Substitutions in a Nanobody Directed at an EAL Domain Protein

The target is an EAL domain-containing protein from Pseudomonadota, and the sequence used may represent just one of its domains.

Target sequence: MNVIPFRPRPQSEPLAFAIGARVDLRVGALAGGVIRPFGQPEEAFQYSNLSRLVRGARMAWLERSAPAVLTLAVPHEIQSTLEADMLSEAAIEAGCTRRNFNFQLNERELVKAGAGLAEELRARGWNVVLRGDPECPLPFGARARNLYCELVLQPPPTPDPFLAMDEGDRSPLGRRLLAAKAAGLTITAESVLTASLARTLAIAGFERGGGPFAEAALR

The binder is a nanobody (VHH) of 121 residues.

Starting sequence: QVQLVESGGGLVQAGGSLRLSCAASGFTDLIYHMAWYRQAPGKEREWVAAIYIRSGGTRYADSVKGRFTISRDNAKNTVYLQMNSLKPEDTAVYYCNVVLEVRLMVFIEYWGQGTQVTVSA

Backbone model:
């Protein structure tokens, strides 16, 4: 008697996720996507669930026919419990390559626990995206160009278009943007509501953006 | 409640054919794509084929390209996998996979319980 158990096993349970668009702020062209799983982070980041999540997101992304890179957003709640081998193996199992897939890590957790996870992911060839935390900024010395490829920040609602200008601008955000640019990082605005804000942020030194403005590229 | 029911599995000799079906129910017109995966004993579950609902596009794993065909009944939410020129290495439990887009780029992935395909030499 070939009876299938009625109660679903972990691999058979529904899995929910979103992909947020990232666009080039000047032209509005799709530049990438960011995967955010729903539900309990501990469950989503179990090895078998994570590889399913990443592959599912890749298959959904392929319908857009963009060769744009996907980034997995690591939730801050569980970042300190994760190991680079598990993340790397899940992405490889899902069919990702170092060219088409990145990991996004939270800056506050890197400050608290050290940059070891970022270093180990880089040692395995993965690009690392840094989700910035204005209260816990990492210094961007010479080593930053080897660890991080991108800085993601939530911009102020009315940004000064001259934030990334010369050394005369002493605001903490302006200094941070200049330091990140000098380290070779792409600078991304996490949520951009309007085309007008996108233009202001581009002048201010942001290269990419997400949020409602970016969603137009998915239509 | 979303439900996926696979059928059509069985025992077949190498070189033979089988047609798998997956009937999806319990949802509205939110299907983004439907797919087949398979899992051989002791191996990881691997993707086999997918069909995207809006574009009608299909994609296949290299190991099955030219031998397997995924298709969908436009009138029903049923996906088929026609498997021709079967090989012993195609032996696996085949799982139906459905992805719904509940909002722009927000997805829920569902799995069936699987159907056994055994290919004898």
């Amino acid at each position: 008697m070939n009876v299938i158990p009625f109660r679903p096993r972990p691999q058979s349970e529904p899995l929910a996720f979103a992909i947020g668009a990232r666009v080039d702020l000047r032209v509005g062209a799709l530049a990438g996507g960011v995967i955010r799983p729903f539900g309990q982070p501990e469950e989503a980041f179990q090895y078998s669930n994570l590889s399913r999540l990443v592959r599912g997101a890749r298959m959904a992304w392929l319908e857009r026919s963009a060769p744009a890179v996907l980034t997995l957003a690591v939730p801050h709640e569980i970042q300190s419990t994760l190991e680079a081998d598990m993340l790397s193996e899940a992405a490889i199992e899902a069919g990702c390559t170092r060219r088409n897939f990145n990991f996004q890590l939270n800056e506050r957790e890197l400050v608290k626990a050290g940059a070891g996870l970022a270093e180990e992911l880089r040692a395995r060839g993965w690009n690392v995206v840094l989700r910035g935390d204005p209260e816990c900024p990492l210094p961007f010395g010479a080593r930053a160009r080897n660890l991080y490829c991108e800085l993601v920040l939530q911009p102020p609602p009315t940004p000064d278009p001259f934030l990334a200008m010369d050394e005369g601008d002493r605001s903490p955000l302006g200094r941070r943007l200049l330091a990140a640019k000098a380290a070779g990082l792409t600078i991304t605005a996490e949520s951009v509501l309007t085309a007008s804000l996108a233009r202001t942020l581009a002048i201010a030194g942001f290269e990419r953006g997400g949020g409602p403005f970016a969603e137009a590229a998915l239509r | 409640q979303v439900q996926l029911v696979e059928s059509g599995g069985g025992l077949v000799q190498a070189g033979g054919s089988l047609r798998l079906s997956c009937a999806a129910s319990g949802f509205t017109d939110l299907i983004y794509h439907m797919a087949w995966y398979r899992q051989a004993p002791g191996k990881e579950r691997e993707w086999v084929a997918a069909i995207y609902i809006r574009s009608g596009g299909t994609r296949y794993a290299d190991s099955v390209k030219g031998r397997f065909t995924i298709s969908r009944d436009n009138a029903k939410n049923t996906v088929y996998l026609q498997m021709n020129s079967l090989k012993p290495e195609d032996t696996a439990v085949y799982y139906c996979n459905v992805v719904l887009e509940v909002r722009l780029m927000v997805f829920i992935e569902y799995w069936g319980q699987g159907t056994q395909v055994t290919v004898s030499a």

The site on the target includes a strand running from Leu15 to Ile19, the loop residues Pro14 and Phe38, and a helical surface bearing Arg52, Met59, Ala60, Glu63 and Arg64. Residues are numbered sequentially along each chain, not by an antibody convention. All structures and binding outcomes here are computed, not measured. Each step makes one substitution in the parent sequence, the best design up to that point.

Step 1. The first substitution is F107H. Binder Phe107, in CDR3, forms a backbone hydrogen bond with target Phe17 and rests against Phe17, Ile19 and Ala60. With F107H, predicted binding comes out far weaker than for the parent sequence. No reliable placement of the binder emerges, so its contacts cannot be read. A polar imidazole plausibly suits this nonpolar patch poorly. Phe107 stays.

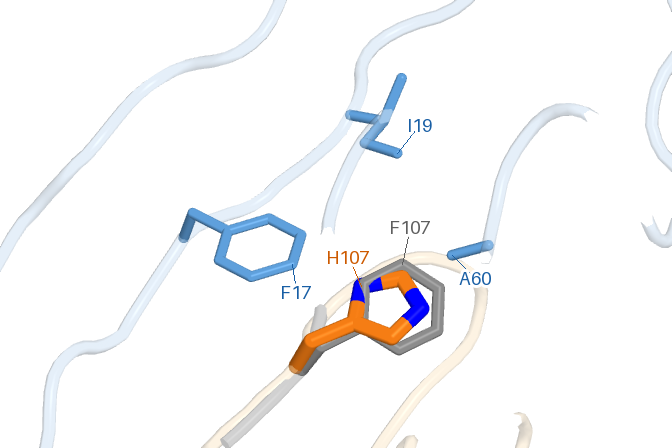
F107H beside target Phe17, Ile19 and Ala60, with the old side chain gray, the new one orange and target residues blue. Throughout, dashed lines are the polar contacts of just the one model drawn; the description keeps to bonds found in a majority of the models.

Step 2. F107M replaces the same ring, which touches target Phe17, Ile19 and Ala60, with a flexible nonpolar chain. The modeled complex suggests that binding is essentially unchanged. Met107 keeps the backbone bond and contact with Phe17 but loses Ile19 and Ala60. New contacts elsewhere, such as binder Arg45 with target Gln11, may offset the loss. The substitution is not adopted.

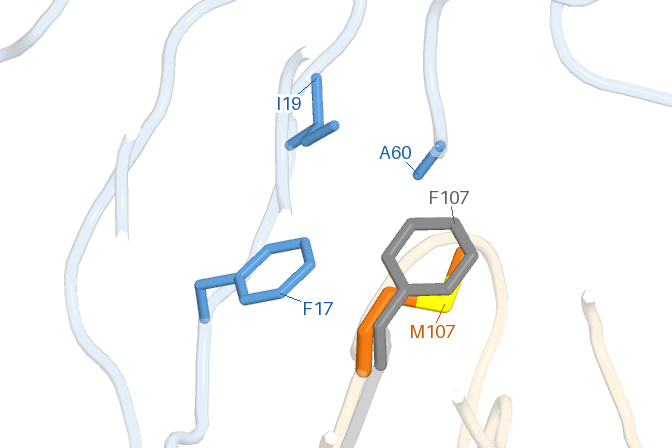
F107M with target Phe17, Ile19 and Ala60.

Step 3. Y32N alters CDR1, where binder Tyr32 hydrogen bonds to the backbone of target Ala60 and lies against Ala60 and Glu63. In the prediction, it appears to boost binding. Asn32 retains only the Ala60 contact, while binder His33, Tyr37 and Glu44 newly reach target Gly56, Arg52 and Tyr47, respectively. Some other contacts lapse, including the salt bridge from binder Glu109 to target Arg52. The smaller side chain may let the nanobody settle differently against the helix. Y32N enters the parent sequence.

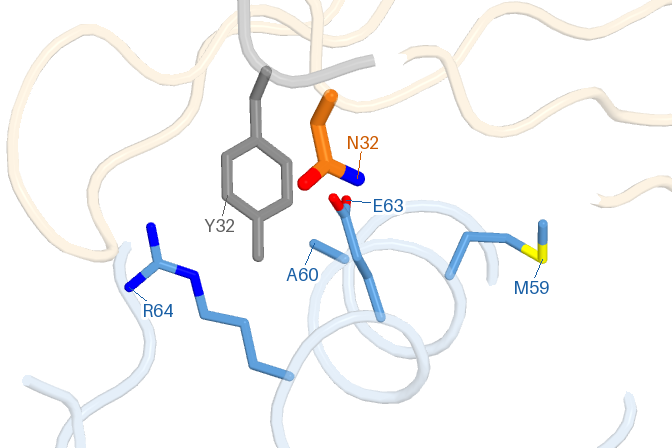
Y32N with target Met59, Ala60, Glu63 and Arg64.

Step 4. Here F107Y is examined, adding a hydroxyl to the binder ring that meets target Phe17, Ile19 and Ala60. Computed binding is about the same. Tyr107 preserves those contacts and the backbone bond, although contacts shift elsewhere. The six-membered ring probably does the same work in both residues, with no evident benefit from the hydroxyl. Phe107 is retained.

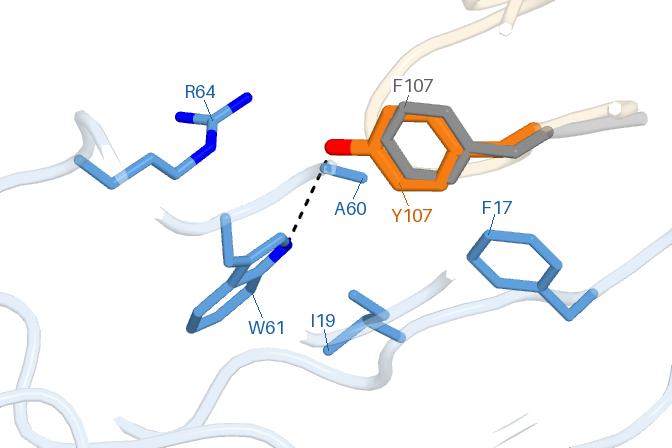
F107Y with target Phe17, Ile19, Ala60, Trp61 and Arg64.

Step 5. H33R changes binder His33, which sits against target Gly56 and Met59. With H33R, predicted binding comes out much weaker than for the parent sequence. Arg33 only grazes Gly56 and leaves Met59, and neighboring binder Asn32 loses target Ala60. A long, charged side chain seems ill suited to this close approach to an uncharged part of the helix. His33 stays.

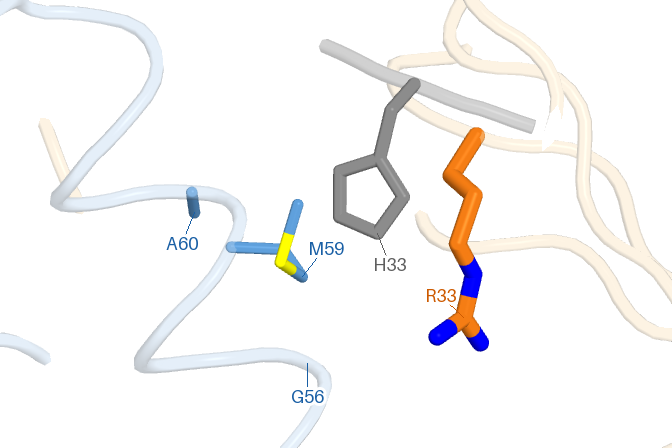
H33R with target Gly56, Met59 and Ala60.

Step 6. H33Y puts a larger ring in place of the binder histidine next to target Gly56 and Met59. The model suggests that it loosens binding. Tyr33 touches both residues, so the contacts alone do not explain the decline. Together with step 5, the result hints that there is little room for anything larger than histidine. The parent sequence is unchanged.

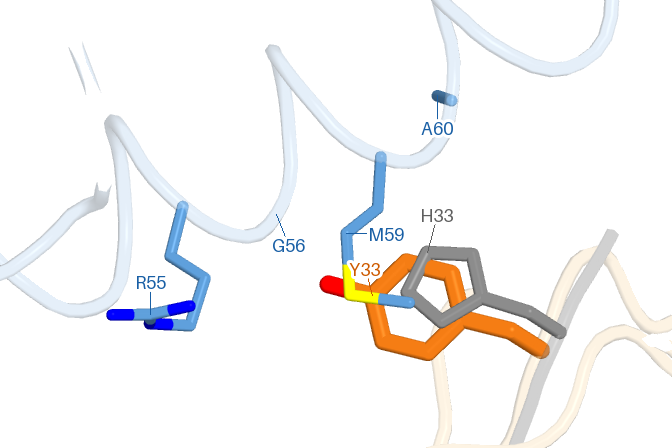
H33Y with target Arg55, Gly56, Met59 and Ala60.

Step 7. F107H is now made in the parent sequence carrying Asn32, where binder Phe107 still contacts target Phe17, Ile19 and Ala60. In the prediction, it appears to compromise binding. His107 holds the backbone bond and touches Phe17 and Ala60, but not Ile19. The penalty is milder than in step 1 and again suggests that a smaller, polar ring covers this patch poorly. It is discarded.

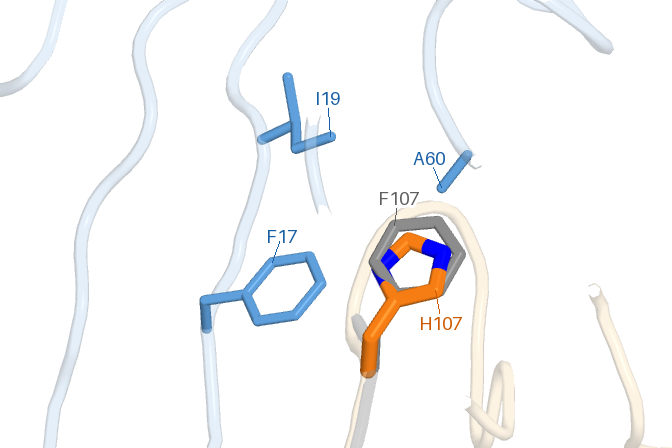
F107H in the Asn32 background, with target Phe17, Ile19 and Ala60.

Step 8. Here F107W is examined, enlarging the binder ring that lies on target Phe17, Ile19 and Ala60. Modeled binding is diminished. Trp107 keeps all these contacts and the backbone bond, and binder Ile108 gains target Ala16. No lost contact accounts for the result, though the bulky indole may fit less comfortably. Phe107 remains.

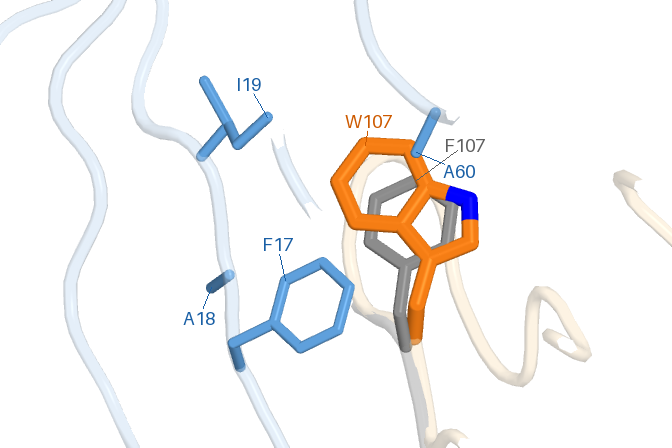
F107W with target Phe17, Ala18, Ile19 and Ala60.

Step 9. R54K changes CDR2, where binder Arg54 lies close to another positive residue, target Arg64. With R54K, predicted binding comes out stronger than for the parent sequence. Lys54 makes no persistent contact with the target. Lysine is also positive, so the likely benefit is that its charge no longer sits near Arg64. Relieving a repulsion can help without adding any contact. R54K is carried forward with Y32N.

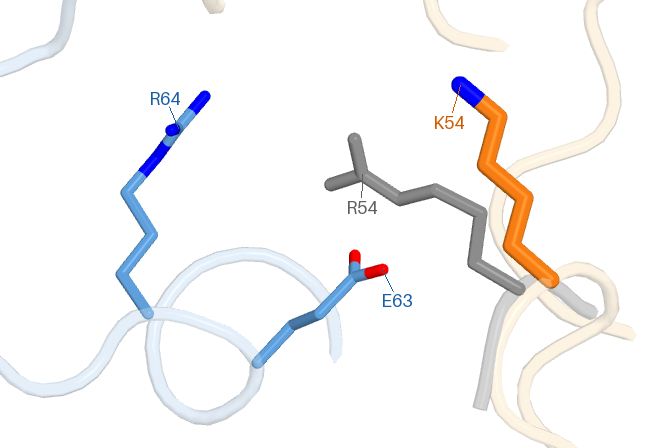
R54K with target Glu63 and Arg64.

Step 10. F107M is repeated in the new parent sequence, again removing the binder ring from target Phe17, Ile19 and Ala60. The modeled complex suggests that it loosens binding. As in step 2, Met107 keeps Phe17 and the backbone bond while losing Ile19 and Ala60. This time no new contacts appear elsewhere, which may be why the loss matters. A substitution that is neutral in one background need not be so in another. Phe107 is kept.

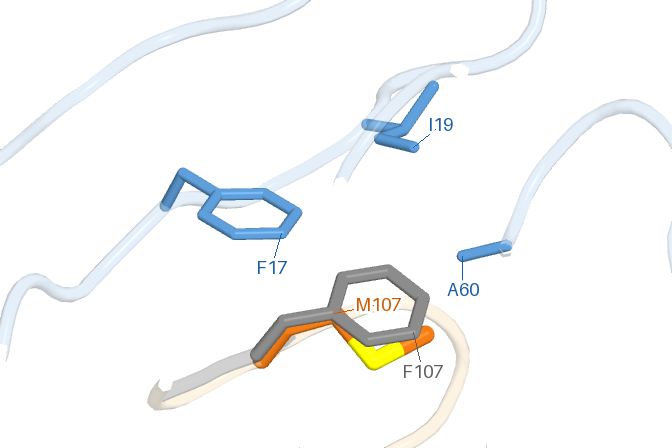
F107M in the Asn32/Lys54 background, with target Phe17, Ile19 and Ala60.

Step 11. M105V shortens binder Met105, a CDR3 residue that forms a backbone hydrogen bond with target Ile19 and touches Ile19, Trp61, Arg64 and Leu218. In the prediction, it appears to impair binding. Val105 preserves the backbone bond but none of the side-chain packing. A short, branched residue probably cannot reach as far into this largely hydrophobic cluster. Met105 stays.

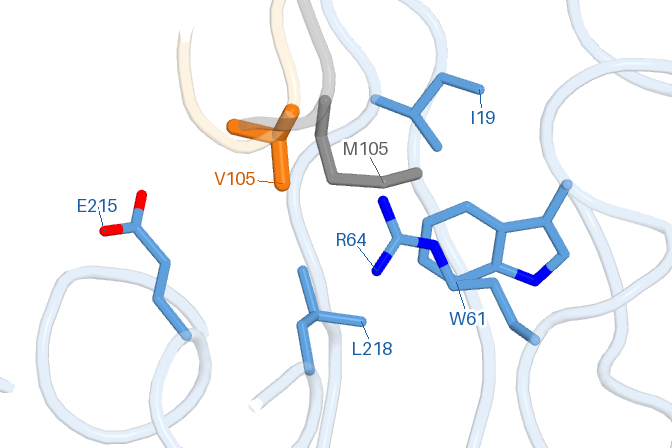
M105V with target Ile19, Trp61, Arg64, Glu215 and Leu218.

Step 12. Here Y52M is examined. Binder Tyr52, in CDR2, hydrogen bonds to the backbone of target Met59 and rests on Met59 and Glu63. Computed binding is essentially unaffected. Met52 maintains the packing without the hydrogen bond, suggesting that this bond is dispensable. Meanwhile, binder Ser55 takes over a hydrogen bond to target Glu63 that binder Asn32 makes in the current parent sequence. Tyr52 is retained.

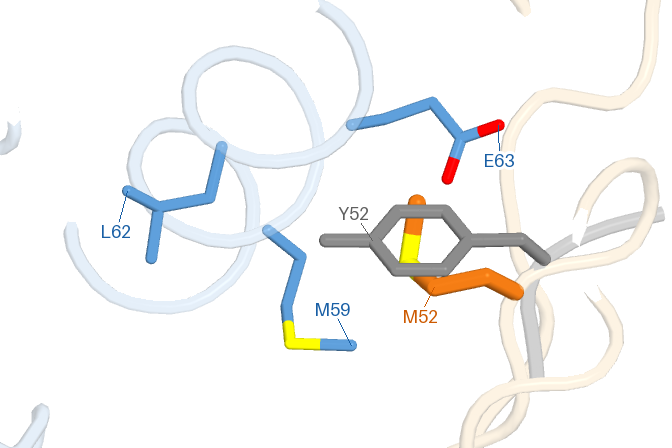
Y52M with target Met59, Leu62 and Glu63.

Step 13. Y52P replaces the same binder tyrosine, which touches target Met59 and Glu63, with a compact, rigid residue. With Y52P, predicted binding comes out about equal to that of the parent sequence. Pro52 still meets both residues, and binder Ser55 again replaces Asn32 in bonding to Glu63, now through its backbone as well. Modest nonpolar contact seems sufficient here, perhaps with help from Ser55. The substitution is not adopted.

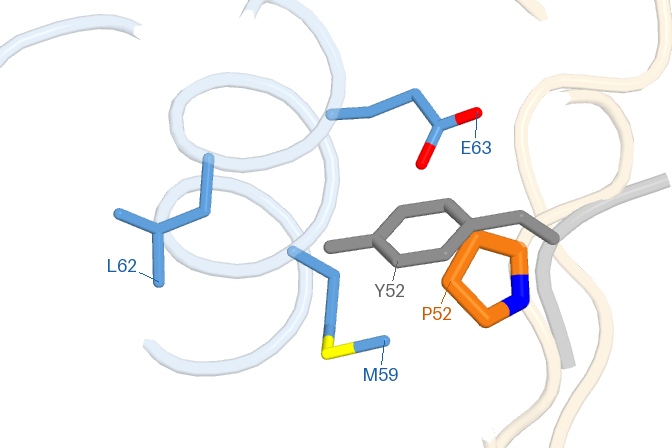
Y52P with target Met59, Leu62 and Glu63.

Step 14. V106W enlarges binder Val106, whose CDR3 side chain touches target Phe38. The model suggests no appreciable change in binding. Trp106 keeps Phe38 and adds target Ala18. The position evidently has room for bulk, but the extra contact seems to contribute little. Val106 remains.

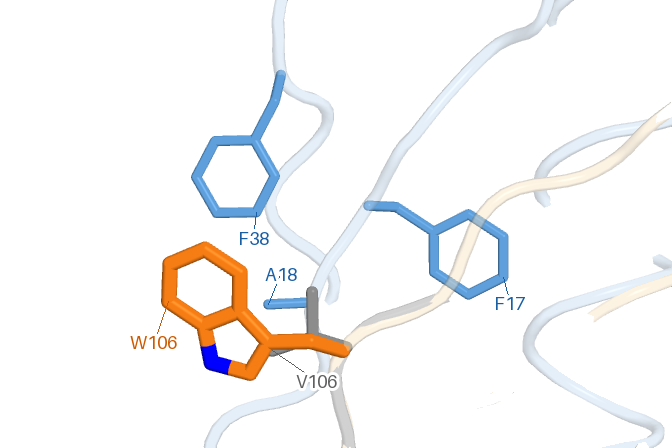
V106W with target Phe17, Ala18 and Phe38.

Step 15. E109D shortens binder Glu109 by one methylene group. In the current parent sequence, this CDR3 residue touches target Leu15, pairs with its backbone and forms a salt bridge with target Arg52. In the prediction, the substitution appears to strengthen binding. Asp109 keeps the pairing and the salt bridge and adds a side-chain hydrogen bond to the Leu15 backbone. Binder Ile108 gains target Pro14 and Ala16, and binder Trp111 gains target Ser12, although binder Glu101 loses its salt bridge with target Arg64. The shorter acid probably draws this end of the loop closer to the strand. E109D joins the parent sequence.

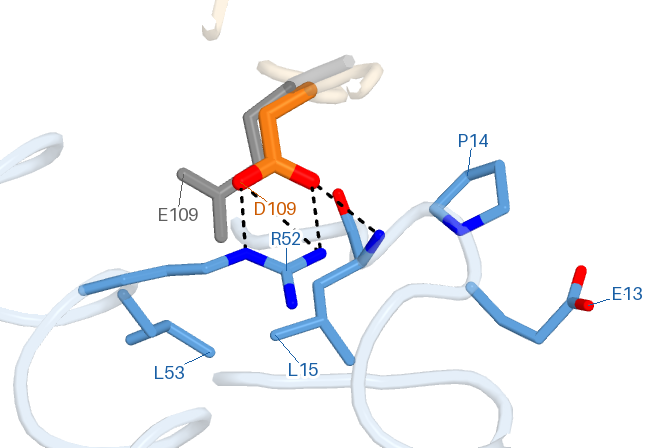
E109D with target Glu13, Pro14, Leu15, Arg52 and Leu53.

Step 16. Here A50V is examined, adding bulk to binder Ala50, a CDR2 residue against target Met59. Modeled binding is reduced. Val50 still touches Met59, but binder Arg59 no longer does, and binder Asn32 loses both target Ala60 and its hydrogen bond to target Glu63. Binder Arg45 also comes near the like-charged target Arg52. The added methyl groups may nudge the nanobody out of position, at a cost that a few new contacts do not repay. Ala50 stays.

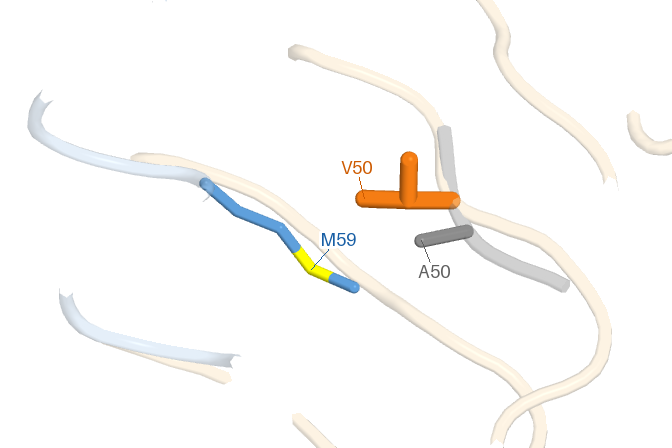
A50V with target Met59.

The best design overall is Y32N/R54K/E109D. Its predicted binding is far stronger than that of the starting sequence, and its interface is modeled with confidence.

Final sequence: QVQLVESGGGLVQAGGSLRLSCAASGFTDLINHMAWYRQAPGKEREWVAAIYIKSGGTRYADSVKGRFTISRDNAKNTVYLQMNSLKPEDTAVYYCNVVLEVRLMVFIDYWGQGTQVTVSA

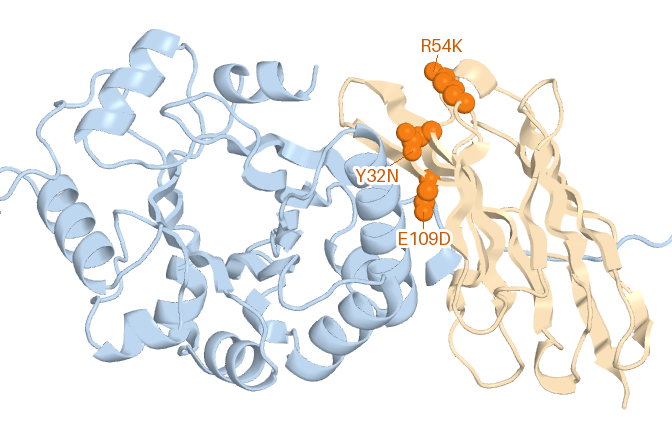
The whole final complex, with the target pale blue, the binder pale orange and the side chains that differ from the start as orange spheres.

Against this target, the predictions favor a CDR3 that runs along the exposed strand, with binder positions 105, 107 and 109 making backbone hydrogen bonds to target Ile19, Phe17 and Leu15. Position 105 does best with a long hydrophobic side chain that reaches target Trp61 and Leu218. Position 107 favors phenylalanine or tyrosine, and position 109 a short acid that engages both target Arg52 and the Leu15 backbone.

Along the target helix, the models prefer compact binder residues: asparagine at 32, histidine at 33 and alanine at 50. Binder positions 52 and 106 tolerate quite different side chains, though none tried brings a gain. The predictions argue against added bulk at 33 or 50, valine at 105, histidine or tryptophan at 107, reliance on methionine at 107, and a positive charge at 54 held close to target Arg64.